User: The target is an anti-sigma factor from an Actinomycetes bacterium, and the binder is a nanobody; each chain is numbered sequentially from its first residue.
Target: MKTSTSASVDLALPLRKEYAQVLRLAVAGIASRLDFNWEQIEDIKLASEEAFLLVMQKKMDKNIHFNFLLRPDRIAVNVVNAHLGSFNMQSYEQKYSFFILTGLMDKVDVVPRNESYFDLKFVKKLY
Starting nanobody, the first parent sequence: EVQLAESGGGLVEPGGSLRLSCAASGRNFSDLPMGWGRQAPGKQRELVATIWASGYTTYVDSVKGRFTISRDNAKNTVYLQMNSLKPEDTAVYYCNALEKTGRGEVRDSWGQGTQVTVSS

In silico complex, binder last:
């Protein structure tokens, strides 16, 4: 089933390892609303899980909030108000995570809310 | 692919200032995280400043408070304002972009470099 208008889905999960499976299932269902192929859906699932694990390893938040915005030609995944601490691209771990996200998605951006809290945004275009 | 061209390097006295420019060409340049790195003689290249599409910036500790990275998306240009320069800042400075080149493929692109020399 395809949407011709924008739709928004909010998903809040406990930041515990076992809920990564719930995220993967939810992303598969949400992304399937658009005409993505199986590889693209896998990319979105893997990127979302990478973001989940990145926030979980900071051990500052108890829950994670995803917002999925479906547009006719793309899905935007938004990790809302996550405690990520200072970003430092000199850190191998952070650089590696952003390489992964950049390779899987079409856009990756970080928007600060304050010194420690950020929105993490990544977009997959249909074509 | 993105192409990067640096300019603005030169010889400056300690305590002086320089402004480096990086002209960039390529698709969706305003969406890319950009940065500046430097390589001193006999040392490994290090990334010293990064700017994101949102305008968020990060710096290594050795340049915090002295260097400022900025971007002008209308001109596809990234700048590095370097103040209170020290002899330790002497290096070739390179512009940097992280670019997706295909599914699962990422290019860490660097320019040709511009020499900055800080000496009395």
Every structure and every verdict on binding here comes from computation, not from experiment. What happens with S to F at position 54, V to N at position 106 and D to Y at position 108?

Expert: In CDR2, S54 hydrogen-bonds to the target's D109 and V110. In CDR3, V106 lies against the target's F99 and T102, while D108 forms a salt bridge with K95. The triple mutant is predicted to impair binding severely, so the parent sequence stays. The model finds no reliable placement for it, so no new contacts can be read. Losing D108's negative charge opposite K95 may contribute, but the three substitutions can't be separated.

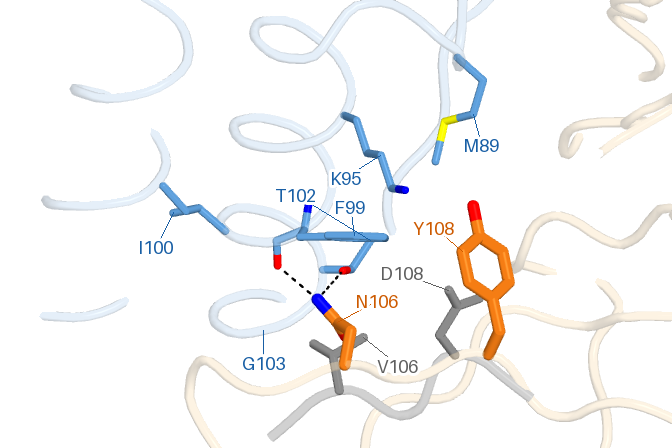
Close-up of V to N at position 106 and D to Y at position 108, with old side chains gray, new ones orange and target residues, including K95, F99 and T102, blue. Dashes in these pictures mark polar contacts in a single prediction; only those that persist from model to model count as bonds in the text.

User: And Y to R at position 56?

Expert: Y56, in CDR2, rests on the target's F87, P112 and F118. Predicted affinity falls sharply with this single substitution, and the parent sequence is kept. The arginine mutant has no dependable pose. A likely reason is that a charged side chain suits this greasy patch poorly.

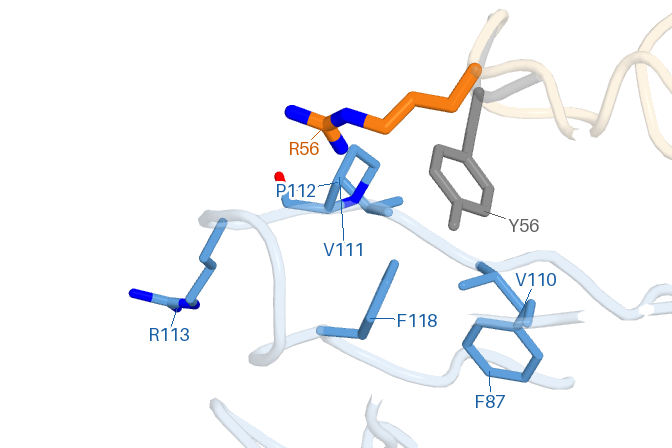
Close-up of Y to R at position 56, laid onto the earlier pose, with the target's F87, P112 and F118.

User: What does P to I at position 33 do?

Expert: P33, in CDR1, has no steady contact with the target. The mutant ranks better and becomes the parent sequence. I33 now grazes the target's T102 and V108, although K100 and D108 each lose a packing contact elsewhere. The small gain in greasy contact may help, but it hardly accounts for the result by itself.

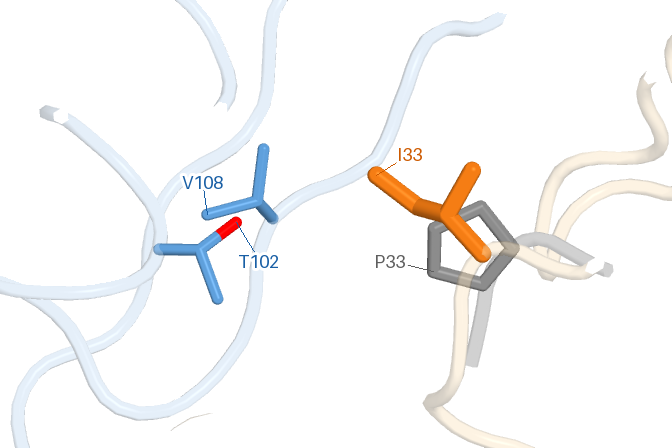
Close-up of P to I at position 33, with the target's T102 and V108.

User: Next, S to N at position 54, E to M at position 99 and R to I at position 103?

Expert: S54 holds the target's D109 and V110 through hydrogen bonds. E99 only brushes T102, whereas R103, also in CDR3, forms salt bridges with the target's E39 and D43. Together the substitutions are predicted to be highly damaging, and the parent sequence is unchanged. No trustworthy pose emerges. Isoleucine can't replace arginine's charge beside two acids, which probably matters, though the blame can't be assigned.

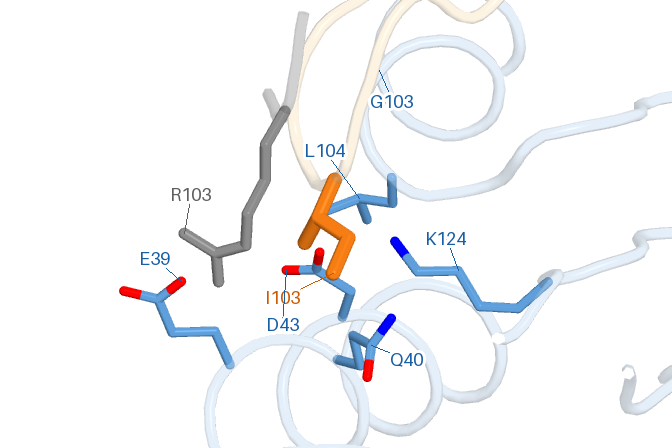
Close-up of R to I at position 103, laid onto the earlier pose, with the target's E39 and D43.

User: How about A to R at position 53?

Expert: A53, in CDR2, offers the target's D109 a hydrogen bond from its backbone. The mutant ranks worse, a plain loss but not a collapse, and is not carried forward. R53 leans on D109 but sits near K107, another positive charge. Nearby, D31 loses its salt bridge with K107. Repulsion between R53 and K107 is a plausible cause.

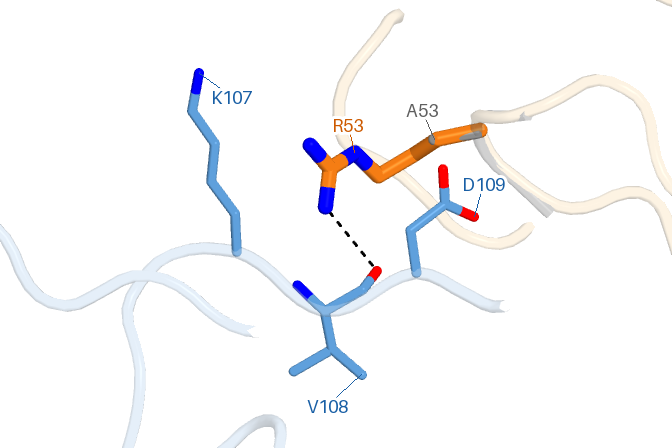
Close-up of A to R at position 53, with the target's K107, V108 and D109.

User: Then A to N at position 53, Y to W at position 56 and E to V at position 99?

Expert: A53 keeps its backbone bond to the target's D109, Y56 covers F87, V110, P112 and F118, and E99 skims T102. This combination is predicted to impair binding severely; the parent sequence stands. The mutant's pose is too uncertain to read, so the contacts explain neither the loss nor which substitution causes it.

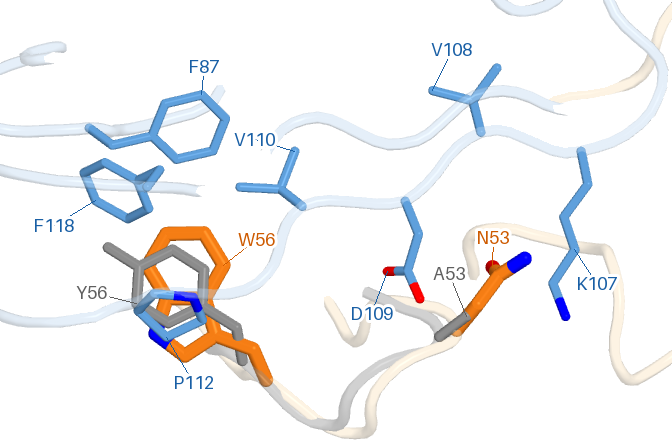
Close-up of A to N at position 53 and Y to W at position 56, with the target's F87, D109, V110, P112 and F118.

User: What about K to W at position 100?

Expert: K100, in CDR3, pairs with the target's D106 in a salt bridge and hydrogen-bonds to the backbone of M105, despite having the target's K124 nearby. Predicted affinity drops steeply, and the lysine is retained. The mutant can't be placed with confidence. Tryptophan carries no charge to answer D106, which is probably part of the problem.

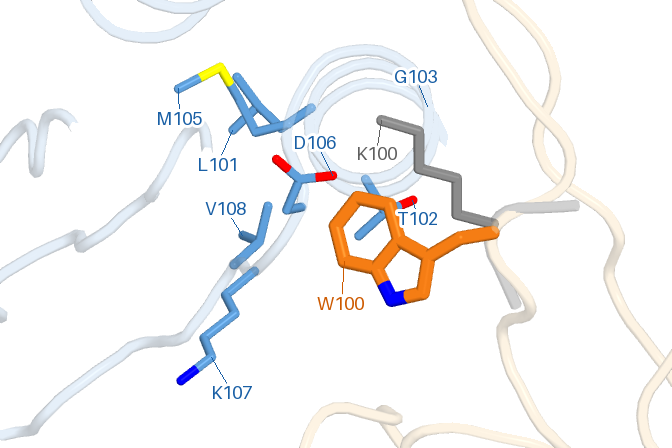
Close-up of K to W at position 100, with the target's M105 and D106.

User: And T to S at position 50, Y to I at position 56 and D to W at position 108?

Expert: T50, in CDR2, packs against the target's M89, Y56 covers the F87, V110, P112 and F118 patch, and D108 pairs with K95. The triple mutant ranks far worse, leaving the parent sequence in place. Its pose is unreliable. Tryptophan at 108 gives up the charge facing K95, a possible factor among three.

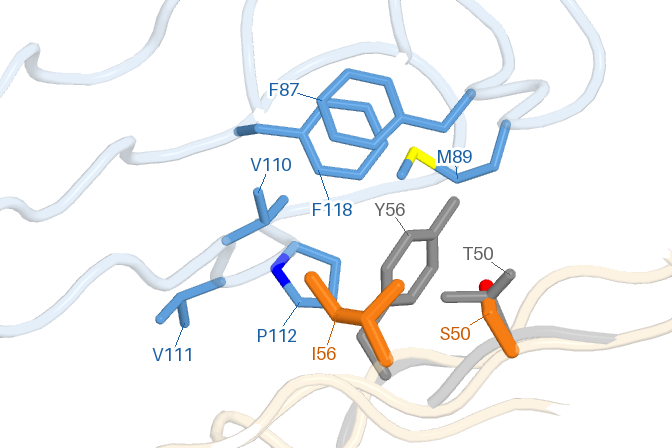
Close-up of T to S at position 50 and Y to I at position 56, laid onto the earlier pose, with the target's F87, M89, V110, P112 and F118.

User: D to L at position 31, S to M at position 54 and V to G at position 106?

Expert: D31, in CDR1, forms a salt bridge with the target's K107. S54 hydrogen-bonds to D109 and V110, and V106 packs on F99 and T102. The set is predicted to be severely damaging and is dropped. No confident arrangement survives to inspect. Each substitution removes something useful, a charge, a polar group or a greasy side chain, so the loss probably can't be pinned on one.

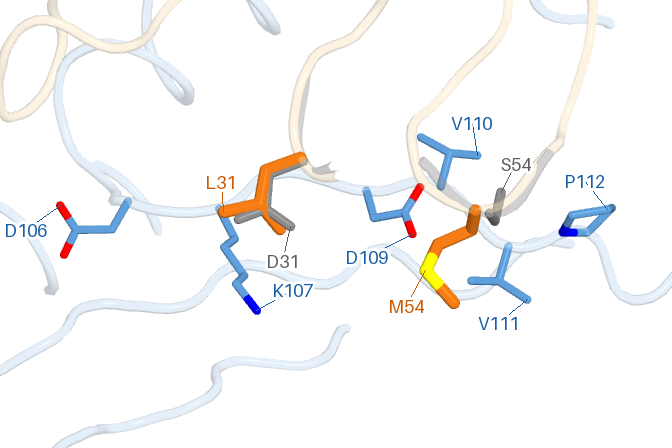
Close-up of D to L at position 31 and S to M at position 54, laid onto the earlier pose, with the target's K107, D109 and V110.

User: Now I to V at position 33, T to S at position 58 and V to T at position 106?

Expert: I33 grazes the target's T102 and V108, T58 in CDR2 packs on F87, and V106 packs on F99 and T102. The triple mutant is predicted to improve binding and becomes the parent sequence. T106 keeps both packing contacts and adds side-chain hydrogen bonds to the backbones of F99 and G103. V33 and S58 touch the target only lightly. Threonine's added polar group is the likeliest help, though the substitutions weren't tried apart.

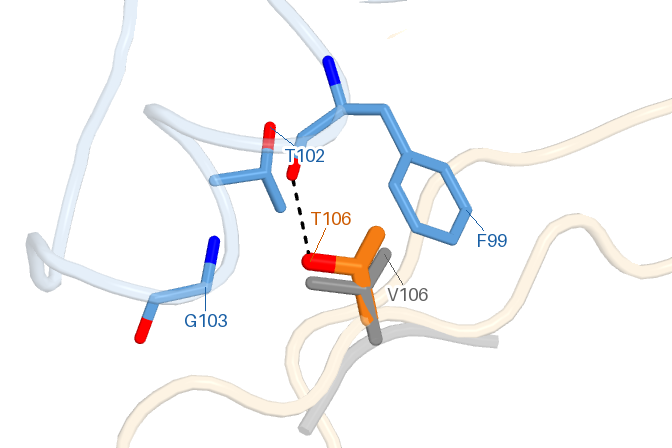
Close-up of V to T at position 106, with the target's F99, T102 and G103.

User: With that parent, Y to R at position 56, N to L at position 96 and E to D at position 105?

Expert: Y56 still packs on the target's F87, P112 and F118. In CDR3, N96 has no steady target contact and E105 just reaches G103. Predicted affinity falls heavily, so none of the three is kept. The pose is again undependable. Charge against the greasy patch is a likely contributor, since the same arginine substitution also fails alone on the starting design.

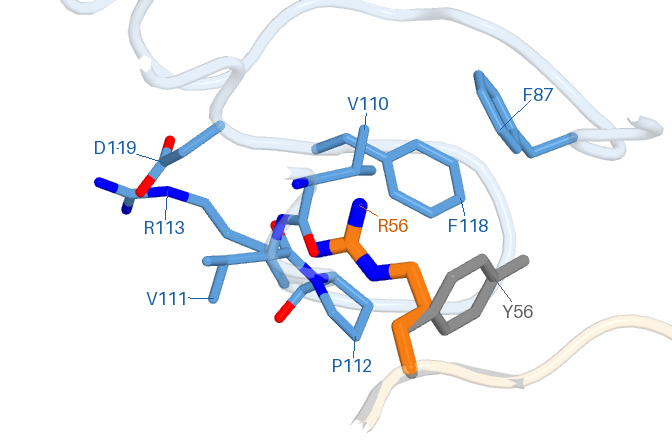
Close-up of Y to R at position 56, laid onto the earlier pose, with the target's F87, V110, P112 and F118.

User: D to L at position 31, Y to R at position 56 and G to S at position 104?

Expert: D31 pairs with the target's K107, Y56 covers F87, P112 and F118, and G104 in CDR3 shares a backbone hydrogen bond with the target's G103. The mutant ranks far worse, and the parent sequence remains. No pose can be trusted. Arginine at 56 is again a probable burden, but the effects of L31 and S104 stay unknown.

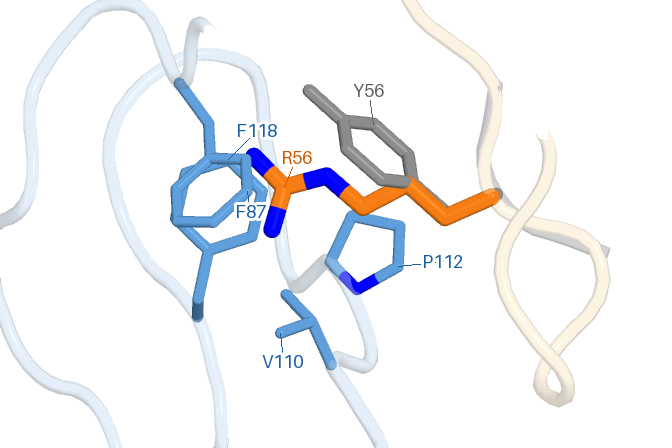
Close-up of Y to R at position 56, laid onto the earlier pose, with the target's F87, V110, P112 and F118.

User: What if position 56 goes from Y to L?

Expert: The tyrosine's contacts are the target's F87, P112 and F118. This substitution is predicted to be advantageous, and the mutant becomes the parent sequence. L56 keeps all three contacts and adds V110. Around it, T50 gains a hydrogen bond to Q90 and S58 one to the backbone of M89. A compact, greasy side chain probably suits this greasy patch.

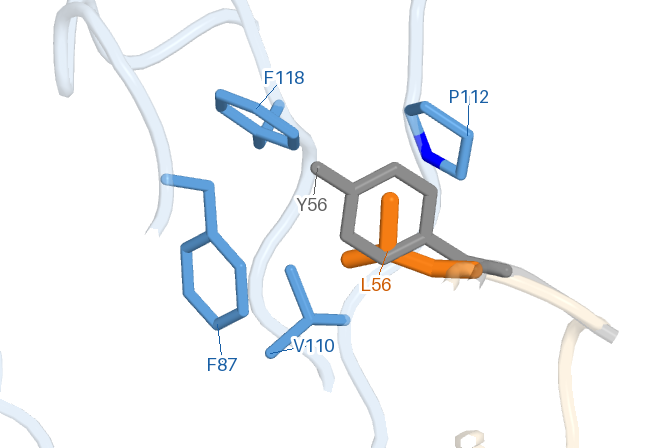
Close-up of Y to L at position 56, with the target's F87, V110, P112 and F118.

User: V to I at position 33, W to F at position 52 and S to T at position 58?

Expert: V33 has no steady target contact. W52, in CDR2, spreads over F87, M89, F98, V108, D109 and V110, and S58 hydrogen-bonds to M89 and Q90. The triple mutant ranks better and is carried forward as the parent sequence. I33 now packs on the target's F98. F52 keeps every contact but V108, and T58 keeps its hydrogen bonds while packing on F87 and N88. The extra greasy contact may outweigh the loss of D31's salt bridge with K107, but no single substitution can claim the gain.

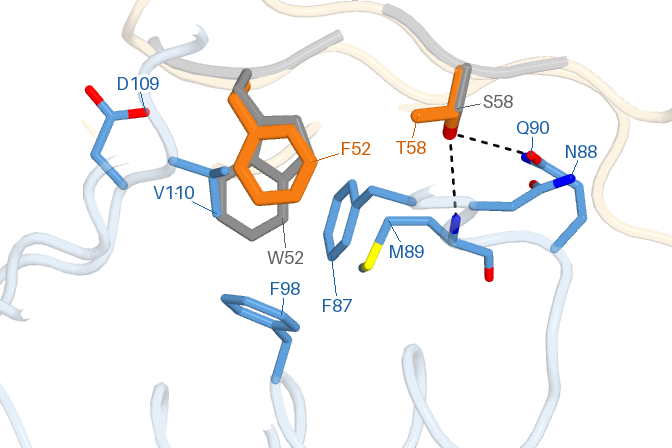
Close-up of W to F at position 52 and S to T at position 58, with the target's F87, M89, Q90, F98 and V110.

User: And L to I at position 56?

Expert: L56 packs on the target's F87, V110, P112 and F118. The mutant ranks far worse, so leucine stays. I56 loses F87, and the hydrogen bonds from T50 to Q90 and from T58 to M89 disappear too. Both side chains are equally greasy and the same size, so the difference probably lies in their shape.

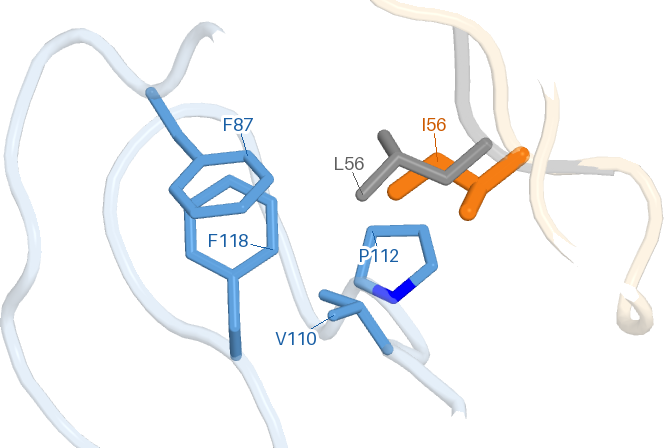
Close-up of L to I at position 56, with the target's F87, V110, P112 and F118.

User: S to Y at position 54, L to D at position 98 and D to Y at position 108?

Expert: S54 hydrogen-bonds to the target's D109 and V110 and packs on V111. L98, in CDR3, packs on K95, F98 and F99, and D108 pairs with K95. The combination is predicted to be severely damaging and is discarded. Y54 keeps only the backbone bond to D109, while packing on V111 and P112. D98 gains a salt bridge with K95 but leaves both phenylalanines, and Y108 merely packs on K95. Swapping a greasy side chain for a charged one beside F98 and F99 probably costs something, but the shares are unknown.

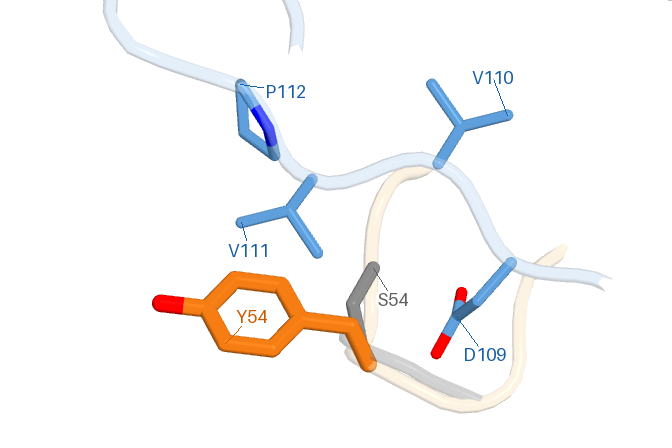
Close-up of S to Y at position 54, with the target's D109, V110, V111 and P112.

User: R to M at position 107?

Expert: R107, in CDR3, only brushes the target's F99. The substitution is predicted to be tolerated, with binding essentially unchanged, and the parent sequence keeps its arginine. M107 brushes F99 just as lightly, which probably explains the neutral result.

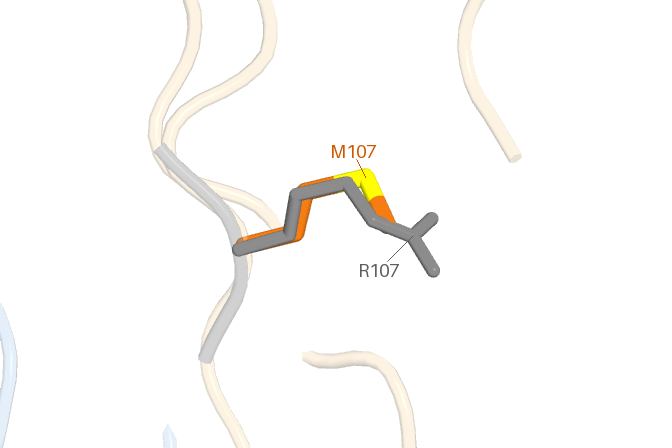
Close-up of R to M at position 107, where no target residue is close enough to be drawn.

User: Which sequence is the overall best, and what separates it from the start?

Expert: It is the parent sequence that R107M leaves in place, and it ranks far better than the starting design. It differs at four positions, with I33, F52, L56 and T106; position 58 passes through serine and returns to threonine.
Final nanobody: EVQLAESGGGLVEPGGSLRLSCAASGRNFSDLIMGWGRQAPGKQRELVATIFASGLTTYVDSVKGRFTISRDNAKNTVYLQMNSLKPEDTAVYYCNALEKTGRGETRDSWGQGTQVTVSS

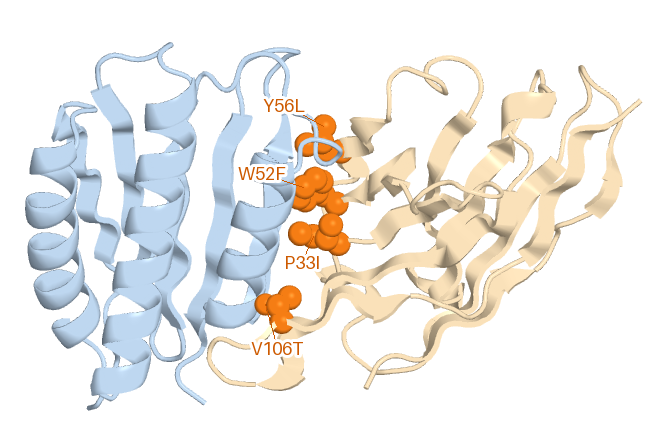
The whole final complex, target pale blue and nanobody pale orange, with the side chains that differ from the start as orange spheres.

User: So what does this target want from a binder?

Expert: The predictions favor a greasy CDR2 centre with polar and charged contacts around it. Position 56 matters most clearly: leucine suits the target's F87, V110, P112 and F118, tyrosine serves less well, and arginine and isoleucine each fail alone. At 52, a broad aromatic side chain covers M89, F98 and V110. Position 33 favors isoleucine or valine over proline, without a clear choice between them.

Next to these, 53 should stay small, since arginine there ranks worse near K107. Serine at 54 bonds to D109 and V110, and every replacement tried fails, though always in company. In CDR3, K100 should keep its charge for D106, as tryptophan alone is predicted to be very damaging. R103 facing E39 and D43, D108 facing K95, and greasy L98 against F98 and F99 look worth keeping, with less certainty because their substitutions came in groups. Threonine at 106 both packs and hydrogen-bonds, while 107 appears free to vary. Above all, avoid charge in the greasy patch and the loss of charges that already have partners.